Changing an antibody Fv against a DUF4754 protein

The target, a DUF4754 domain-containing protein from Gammaproteobacteria (possibly one domain of it): MDKEYKTLINKALERFYFRLSASGAHAERAARDSLTRAIRSLYDVAFYADDLDALNELSDLIWAAECGEHIEPYKLGNIA

The starting antibody Fv: VH: EVQLQQSGTVLARPGASVKMSCEASGYTFTKYKMHWVKQRPGQGLEWIGAIYPPKGHSSYIQKFKGKAKLTAVTSTTSVYMELSSLTNEDSAVYYCTLKEFGKVDSYWGQGTLVTVSA VL: EIVLTQSPVTLSVTPGDSVSLSCRASRDIRALLHWFQQTSHESPRLLIKYANQLLSGIPSRFSGSGSGTDFTLSINSVETEDFGMYFCQQNILFPQTFGGGTKLEIK

Predicted starting complex, target first:
């Protein structure tokens, strides 16, 4: 999956975990819904771009987000 | 090497329950979901559900909600599937499968044959 | 839920024949369509990913084509070890679904 997707996913995760730490139970569901929508937006981009690797990986991320799984941020190449 | 070892053949009567196991090795058990797939004789594959071992969170296709129950035991790196209210339609081979995140290929257990007969 | 319809249900051939197996999706799945082979009493194995990419170790007589909704698995000059069940699977959307299978049997 291209670095551009990973960067945007990391931004969405940063917002999600911040809201989780700052808010009660109602904000948790809303934060998860927002995370899922962000990932689905990227999925739509990958769909129209016919980006098979991105579609495969983003499909896994959507499922993980909907199921409440922990999602590790991507390690981007400018750090490694 | 990833290995998924499933429990042996089950013979059961209609209305009973059965619990089968899938023991995993060769990877970090808490890292990935374990999936379950049904195959009736001479027929296709049907996804049942999956479980995420660290939290025990499970998801099921609608057809199997209330029919199948997935549990995980981290100390023995094992996943269990219980099928309840058995009917002839439940006679099948049941596979556990492991798919690493972002991969297409998966590891398959050898399958557990369940036969439901009066 | 995405429905995958495989045809034919059964295909009877003689070793050496060339065959094509069809998988049709109920909606556009791009090329996120994968083919599995199951020979007797063994668990299924992945043959082809992304409609047309053969996995390492799979004989070159296997090939795949298609995108969108119509997909084909082709076997050029069937060998005796090829008889068994063939399944397509999509993973573009949860829940991941399989086709009903095509049984390739000896005539």
């Amino acid at each position: 999956m291209d670095k551009e997707y990973k960067t945007l996913i990391n931004k969405a995760l940063e917002r999600f975990y911040f809201r989780l730490s700052a808010s009660g139970a109602h904000a948790e569901r809303a934060a998860r819904d927002s995370l899922t929508r962000a990932i689905r937006s990227l999925y739509d981009v990958a769909f129209y771009a016919d980006d098979l690797d991105a579609l495969n990986e983003l499909s896994d991320l959507i499922w993980a987000a909907e199921c409440g799984e922990h999602i590790e941020p991507y390690k981007l190449g400018n750090i490694a | 090497e990833v290995q998924l070892q499933q429990s042996g053949t089950v013979l059961a009567r209609p209305g009973a329950s059965v619990k089968m196991s899938c023991e995993a090795s060769g990877y970090t058990f808490t890292k990935y979901k374990m999936h379950w797939v049904k195959q009736r004789p001479g027929q296709g594959l049907e996804w049942i559900g999956a479980i995420y071992p660290p939290k025990g969170h499970s998801s099921y296709i609608q057809k199997f909600k209330g029919k199948a129950k997935l549990t995980a035991v981290t100390s023995t790196t094992s996943v269990y599937m219980e099928l309840s209210s058995l009917t002839n339609e439940d006679s099948a081979v049941y596979y556990c499968t492991l798919k690493e995140f972002g991969k297409v290929d998966s590891y398959w257990g050898q399958g557990t044959l369940v036969t439901v007969s009066a | 839920e995405i429905v995958l319809t495989q045809s034919p249900v059964t295909l009877s051939v003689t070793p050496g024949d060339s065959v094509s197996l069809s998988c049709r999706a109920s909606r556009d799945i791009r090329a996120l369509l994968h083919w599995f082979q199951q020979t007797s009493h063994e668990s299924p194995r992945l043959l082809i990913k992304y409609a047309n990419q053969l996995l390492s170790g799979i004989p070159s007589r296997f090939s795949g084509s298609g995108s969108g909704t119509d997909f084909t698995l082709s076997i050029n000059s069937v060998e005796t070890e090829d008889f068994g069940m063939y399944f397509c699977q999509q993973n573009i959307l949860f829940p991941q679904t399989f086709g009903g299978g095509t049984k390739l049997e000896i005539k």

The site is mostly helical, offering hydrophobic Y43, F47, L52, L55 and W63, polar N56 and S59, and acidic D53, E57 and D60, with E69 in a nearby loop. Antibody residues are marked heavy or light and numbered sequentially along each chain; unmarked residues are the target's.

Every structure here is a computed model, and every outcome a prediction rather than a measurement. Each trial is compared with the parent, the best design so far.

Trial 1. Does light R30K/L32I improve recognition of the target? Result: No, predicted recognition worsens. In CDR-L1, light K30 keeps arginine's hydrogen bond to the F47 backbone and adds a salt bridge with D50, but leaves L55. Light I32 loses leucine's packing against N56, and light Y50 loses its hydrogen bond to D53. The new charge pair apparently cannot offset these losses, so the parent stays.

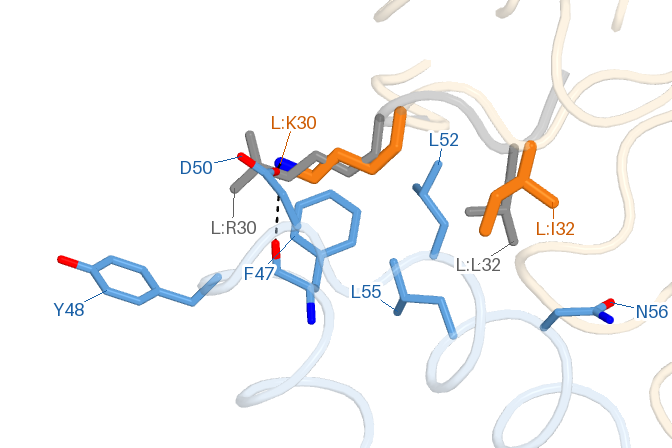
Light R30K/L32I near target F47, D50, L52 and N56, with old side chains gray, new ones orange and target residues blue. Here and below, any dashes link polar atoms that lie close in one sampled model; the text goes by what most predictions agree on, which may be fewer bonds.

Trial 2. For heavy Y52K/D105E with light Q96F, which way does binding move? Result: Upward; predicted binding improves. Light F96 in CDR-L3 packs against W63, which glutamine only grazed, and heavy S59 gains packing and a hydrogen bond there. Heavy K52 in CDR-H2 lies against E69 as tyrosine did, now offering a complementary charge. Heavy position 105 makes no steady contact either way. Better cover for the W63 ring may help, though no change is tested alone. All three carry forward.

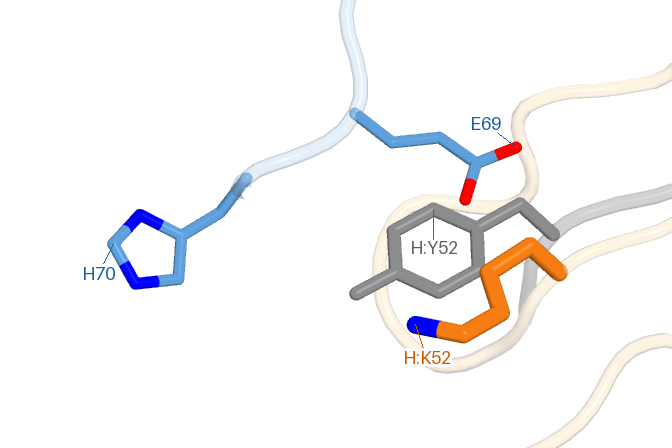
Heavy Y52K beside target E69 and H70.

Trial 3. In which direction does heavy F101M/G102R push binding? Result: Downward, in the prediction. In CDR-H3, methionine keeps phenylalanine's contact with D60 and adds a backbone hydrogen bond to N56, but leaves E57 and L61. Arginine hardly reaches the target and forfeits glycine's backbone hydrogen bonds to N56 and D60. Heavy K99's salt bridge with D60 also goes, suggesting a disturbed loop. The parent stands.

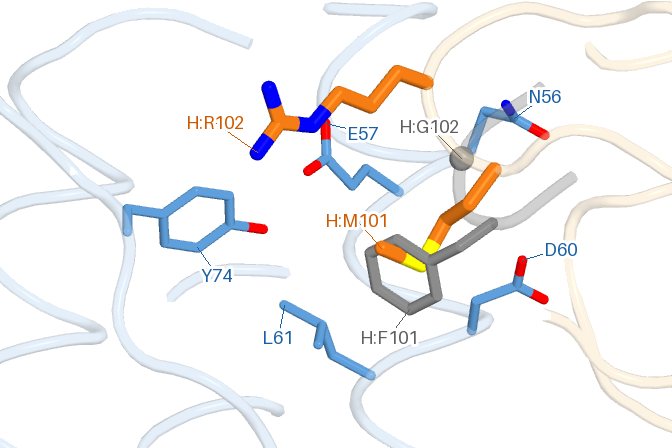
Heavy F101M/G102R with target N56, E57, D60 and L61.

Trial 4. Is the target recognized better with heavy S59I and light I92T? Result: No, modelled recognition declines. Heavy I59 in CDR-H2 packs against W63 and C67 but cannot make serine's hydrogen bond to W63. In CDR-L3, the smaller, polar light T92 gives up packing against Y43 and F47 and a backbone hydrogen bond to Y43. Either loss could matter, and neither change is kept.

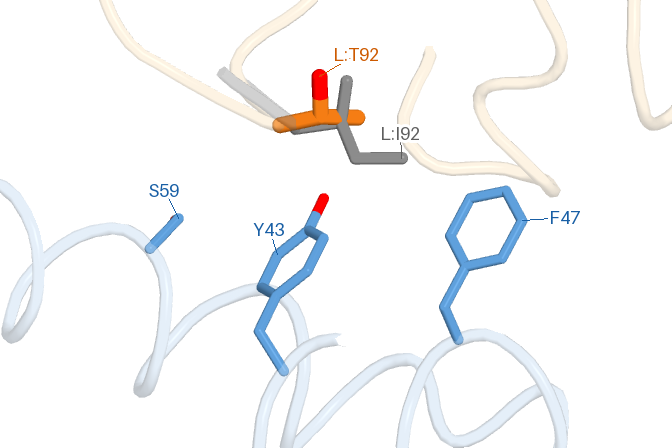
Light I92T beside target Y43, F47 and S59.

Trial 5. For the light A31P/Y50M variant, how does binding change? Result: Predicted binding deteriorates. Proline in CDR-L1 touches L52 as alanine did. Methionine in CDR-L2 preserves packing against L52 and N56 but lacks the hydroxyl that let tyrosine hydrogen-bond to D53 and N56. Heavy G102 also loses its bond to N56. These polar partners appear to matter, and the parent remains.

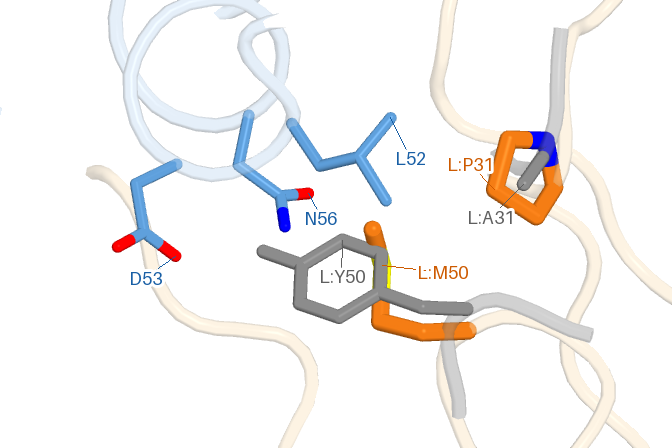
Light A31P/Y50M with target L52, D53 and N56.

Trial 6. Where does heavy K33R/V104G with light I92L push binding? Result: Sharply downward, by prediction. Light L92 reproduces isoleucine's contacts. Heavy R33 in CDR-H1 keeps W63 and E69 and also pairs with D60, while heavy K99 loses its own D60 salt bridge. Heavy G104 drops valine's faint contact with N56, and heavy F101 leaves E57 and L61. Competition for D60 or a looser CDR-H3 could be responsible. Nothing carries forward.

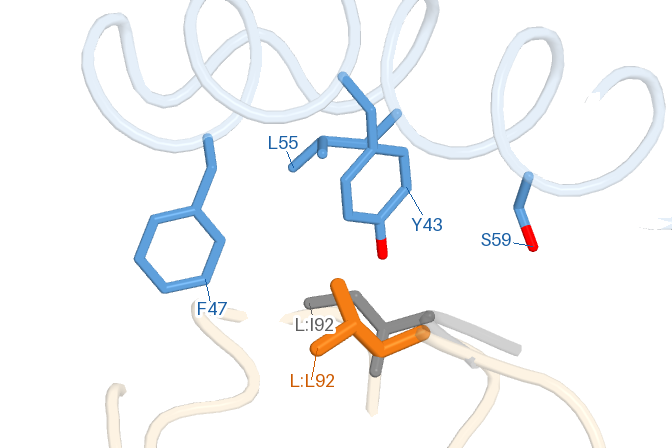
Light I92L near target Y43, F47, L55 and S59.

Trial 7. Does heavy K99Q with light F94M improve recognition? Result: No, predicted recognition is far worse. Glutamine removes the CDR-H3 charge that paired with D60, and methionine replaces a CDR-L3 ring that rested against W63. Both may have been anchors, but the variant has no reliable modelled position from which to read new contacts. The parent holds.

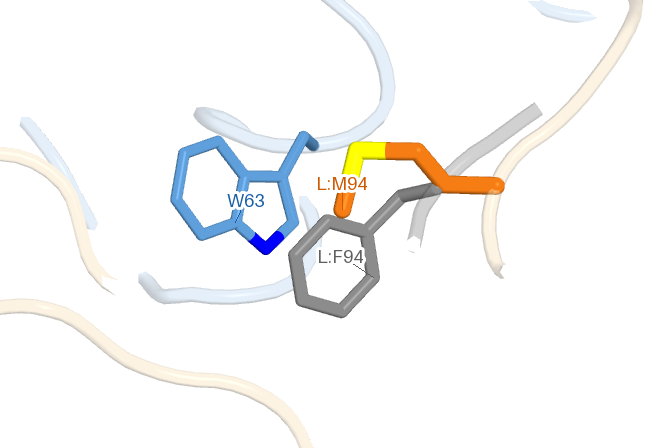
Light F94M beside target W63.

Trial 8. For light L32Y/N91T/I92V, which way does binding go? Result: Steeply downward in the model. In the parent, light L32 sits against L52, L55 and N56, light N91 hydrogen-bonds to N56, and light I92 covers Y43 and F47. Tyrosine may crowd the first spot while the shorter threonine and valine fall short, but the complex is too uncertain to tell. The variant is dropped.

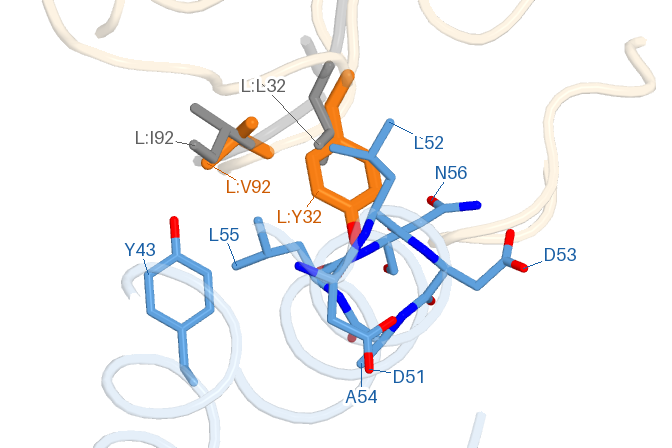
Light L32Y/I92V near target Y43, L52, L55 and N56, with the variant laid onto the parent's pose.

Trial 9. In which direction does heavy G102P with light L32G/F94W push binding? Result: Far downward, as predicted by the model. Proline restricts the CDR-H3 backbone and lacks an amide hydrogen, where glycine bonded to N56 and D60. Light G32 removes the side chain against L52, L55 and N56, and light W94 enlarges the ring facing W63. No dependable complex emerges, so these are only possible causes. The parent is retained.

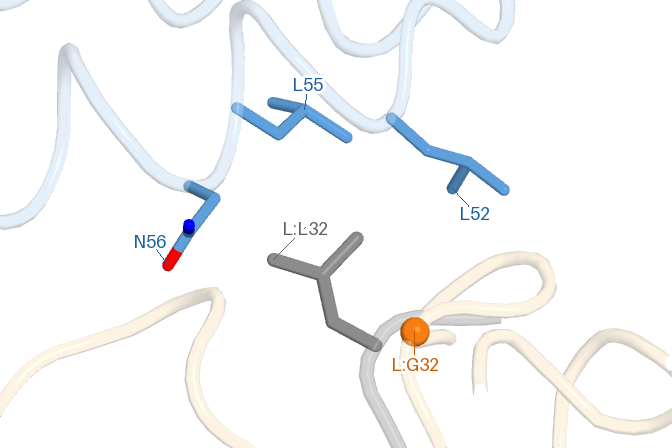
Light L32G with target L52, L55 and N56.

Trial 10. Does heavy F101N/V104T give better recognition? Result: No, computed recognition weakens. Asparagine only brushes D60, where phenylalanine packed against E57, D60 and L61. Threonine, like valine, just skims N56. Light N91 and light I92 lose hydrogen bonds to N56 and S59 respectively, so the cost may extend beyond CDR-H3. Both changes are discarded.

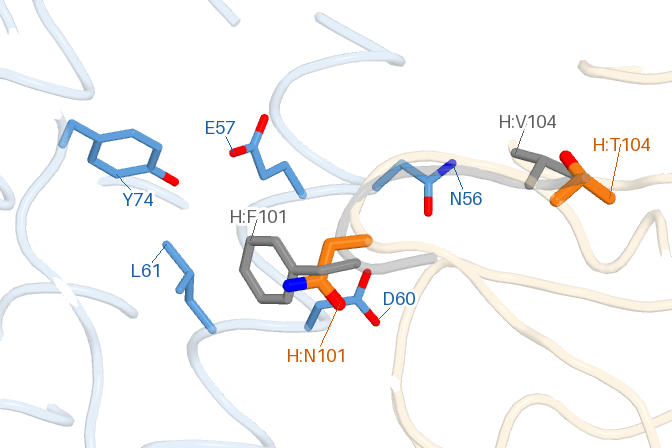
Heavy F101N/V104T near target N56, E57, D60 and L61.

Trial 11. For heavy E100Y/V104I, what happens to binding? Result: Predicted binding deteriorates greatly. The old residues only graze D60 and N56, and the new ones make no steady contact. Yet between them, heavy F101 loses D60 and L61, and heavy G102 its hydrogen bond to N56. The flanking residues may help shape CDR-H3. The parent stays.

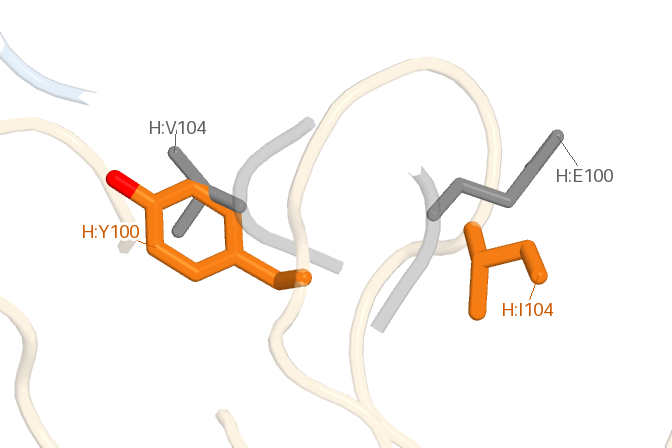
Heavy E100Y/V104I, with the old binder laid onto the new pose and no target residue close enough to draw.

Trial 12. Which way does heavy K33S/H57F push binding? Result: Downward, the model predicts. Serine still touches W63 but surrenders the E69 salt bridge, which heavy K52 takes up. In CDR-H2, phenylalanine packs along C67, G68 and E69 but cannot make histidine's hydrogen bonds to the C67 and G68 backbone. Heavy W47 and light F96 also leave W63. The added packing seems a poor trade, and neither change is adopted.

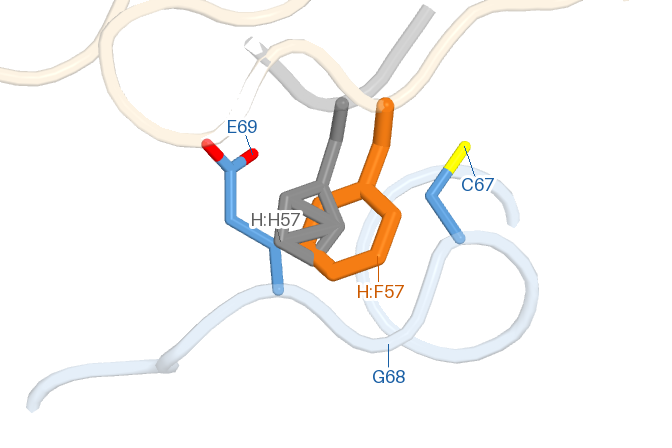
Heavy H57F beside target C67, G68 and E69.

Trial 13. Does heavy H57Y with light N91D improve recognition? Result: No, predicted recognition falls markedly. Tyrosine keeps the hydrogen bond to G68 but not to C67. In CDR-L3, aspartate loses asparagine's bond to N56 and brings negative charge toward an acidic surface, plausibly a penalty. Heavy K33 switches from E69 to D60, and heavy H35 and heavy W47 leave W63. The parent is unchanged.

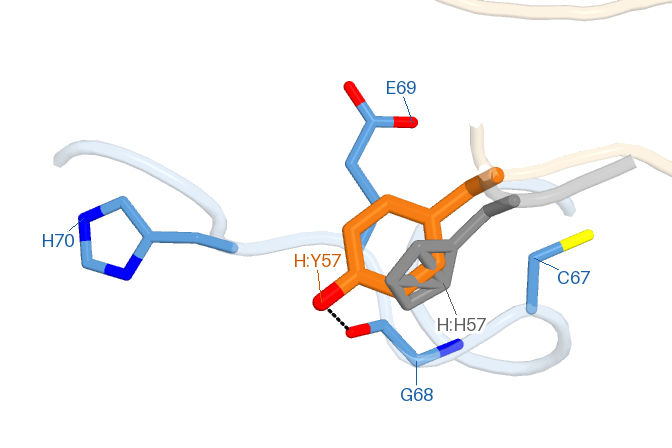
Heavy H57Y near target C67, G68, E69 and H70.

Trial 14. For heavy K31N with light F94Y, which way does binding shift? Result: Upward; modelled binding improves. Heavy position 31 in CDR-H1 has no steady contact before or after. Light Y94 keeps a ring against W63, extends to S59 and D60, and hydrogen-bonds to D60, although several heavy residues release W63. The added hydroxyl is the likelier explanation, though it is not tested separately. Both changes join the parent.

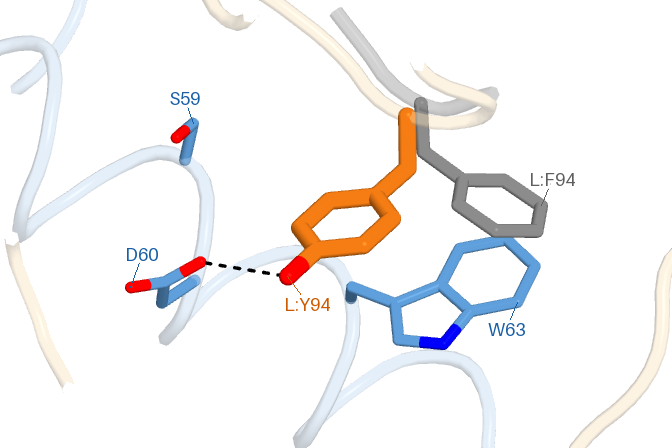
Light F94Y with target S59, D60 and W63.

Trial 15. In which direction does heavy F101T with light L93Q push binding? Result: Upward, by prediction. Threonine keeps only E57 among phenylalanine's partners, and glutamine in CDR-L3 trades packing against Y43 for a faint touch on S59. Heavy K99 gains a hydrogen bond to N56, but the contacts do not fully explain the improvement. A ring at heavy position 101 is apparently dispensable here. Both changes are kept.

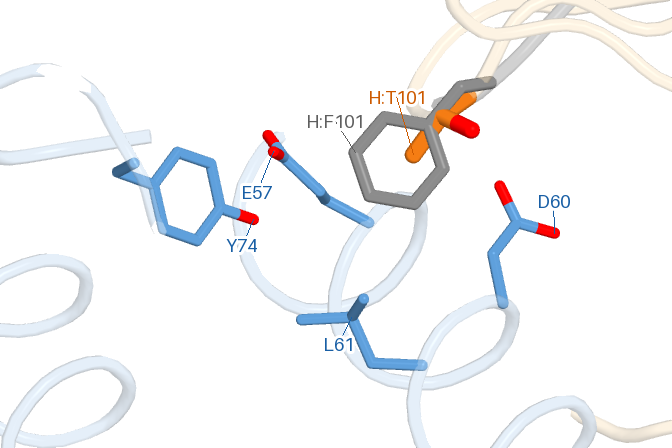
Heavy F101T near target E57, D60, L61 and Y74.

The best design combines heavy K31N/Y52K/F101T/D105E with light L93Q/F94Y/Q96F. Its interface is confidently modelled, and it is predicted to bind far better than the start.

The final sequence: VH: EVQLQQSGTVLARPGASVKMSCEASGYTFTNYKMHWVKQRPGQGLEWIGAIKPPKGHSSYIQKFKGKAKLTAVTSTTSVYMELSSLTNEDSAVYYCTLKETGKVESYWGQGTLVTVSA VL: EIVLTQSPVTLSVTPGDSVSLSCRASRDIRALLHWFQQTSHESPRLLIKYANQLLSGIPSRFSGSGSGTDFTLSINSVETEDFGMYFCQQNIQYPFTFGGGTKLEIK

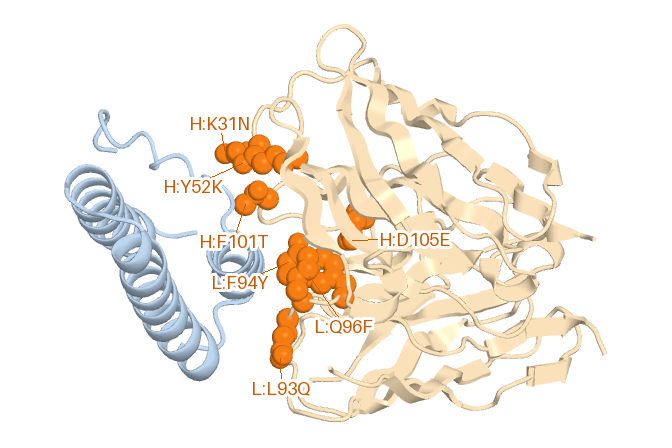
The whole final complex, with the target pale blue, the binder pale orange and side chains that differ from the start as orange spheres.

What does this target want? Since changes always come in groups, advice on single positions is inferred. The predictions favor positive charge facing its acids: heavy K99 at D60, and heavy K33 and heavy K52 at E69. They favor hydrophobic side chains at light L32 and light I92, which with light R30 cover Y43, F47, L52 and L55. Tyrosine suits light positions 50 and 94, combining packing at L52 and W63 with hydrogen bonds to D53, N56 and D60. Small residues have roles too: heavy S59 hydrogen-bonds to W63, and heavy G102 presents its backbone to N56 and D60.

The predictions disfavor variants that remove these charges or hydrogen bonds, put an acid at light position 91, or swap heavy H57 for a larger ring. Heavy E100 and heavy V104 are also best left alone: they scarcely touch the target, yet every variant that alters them is predicted to bind worse.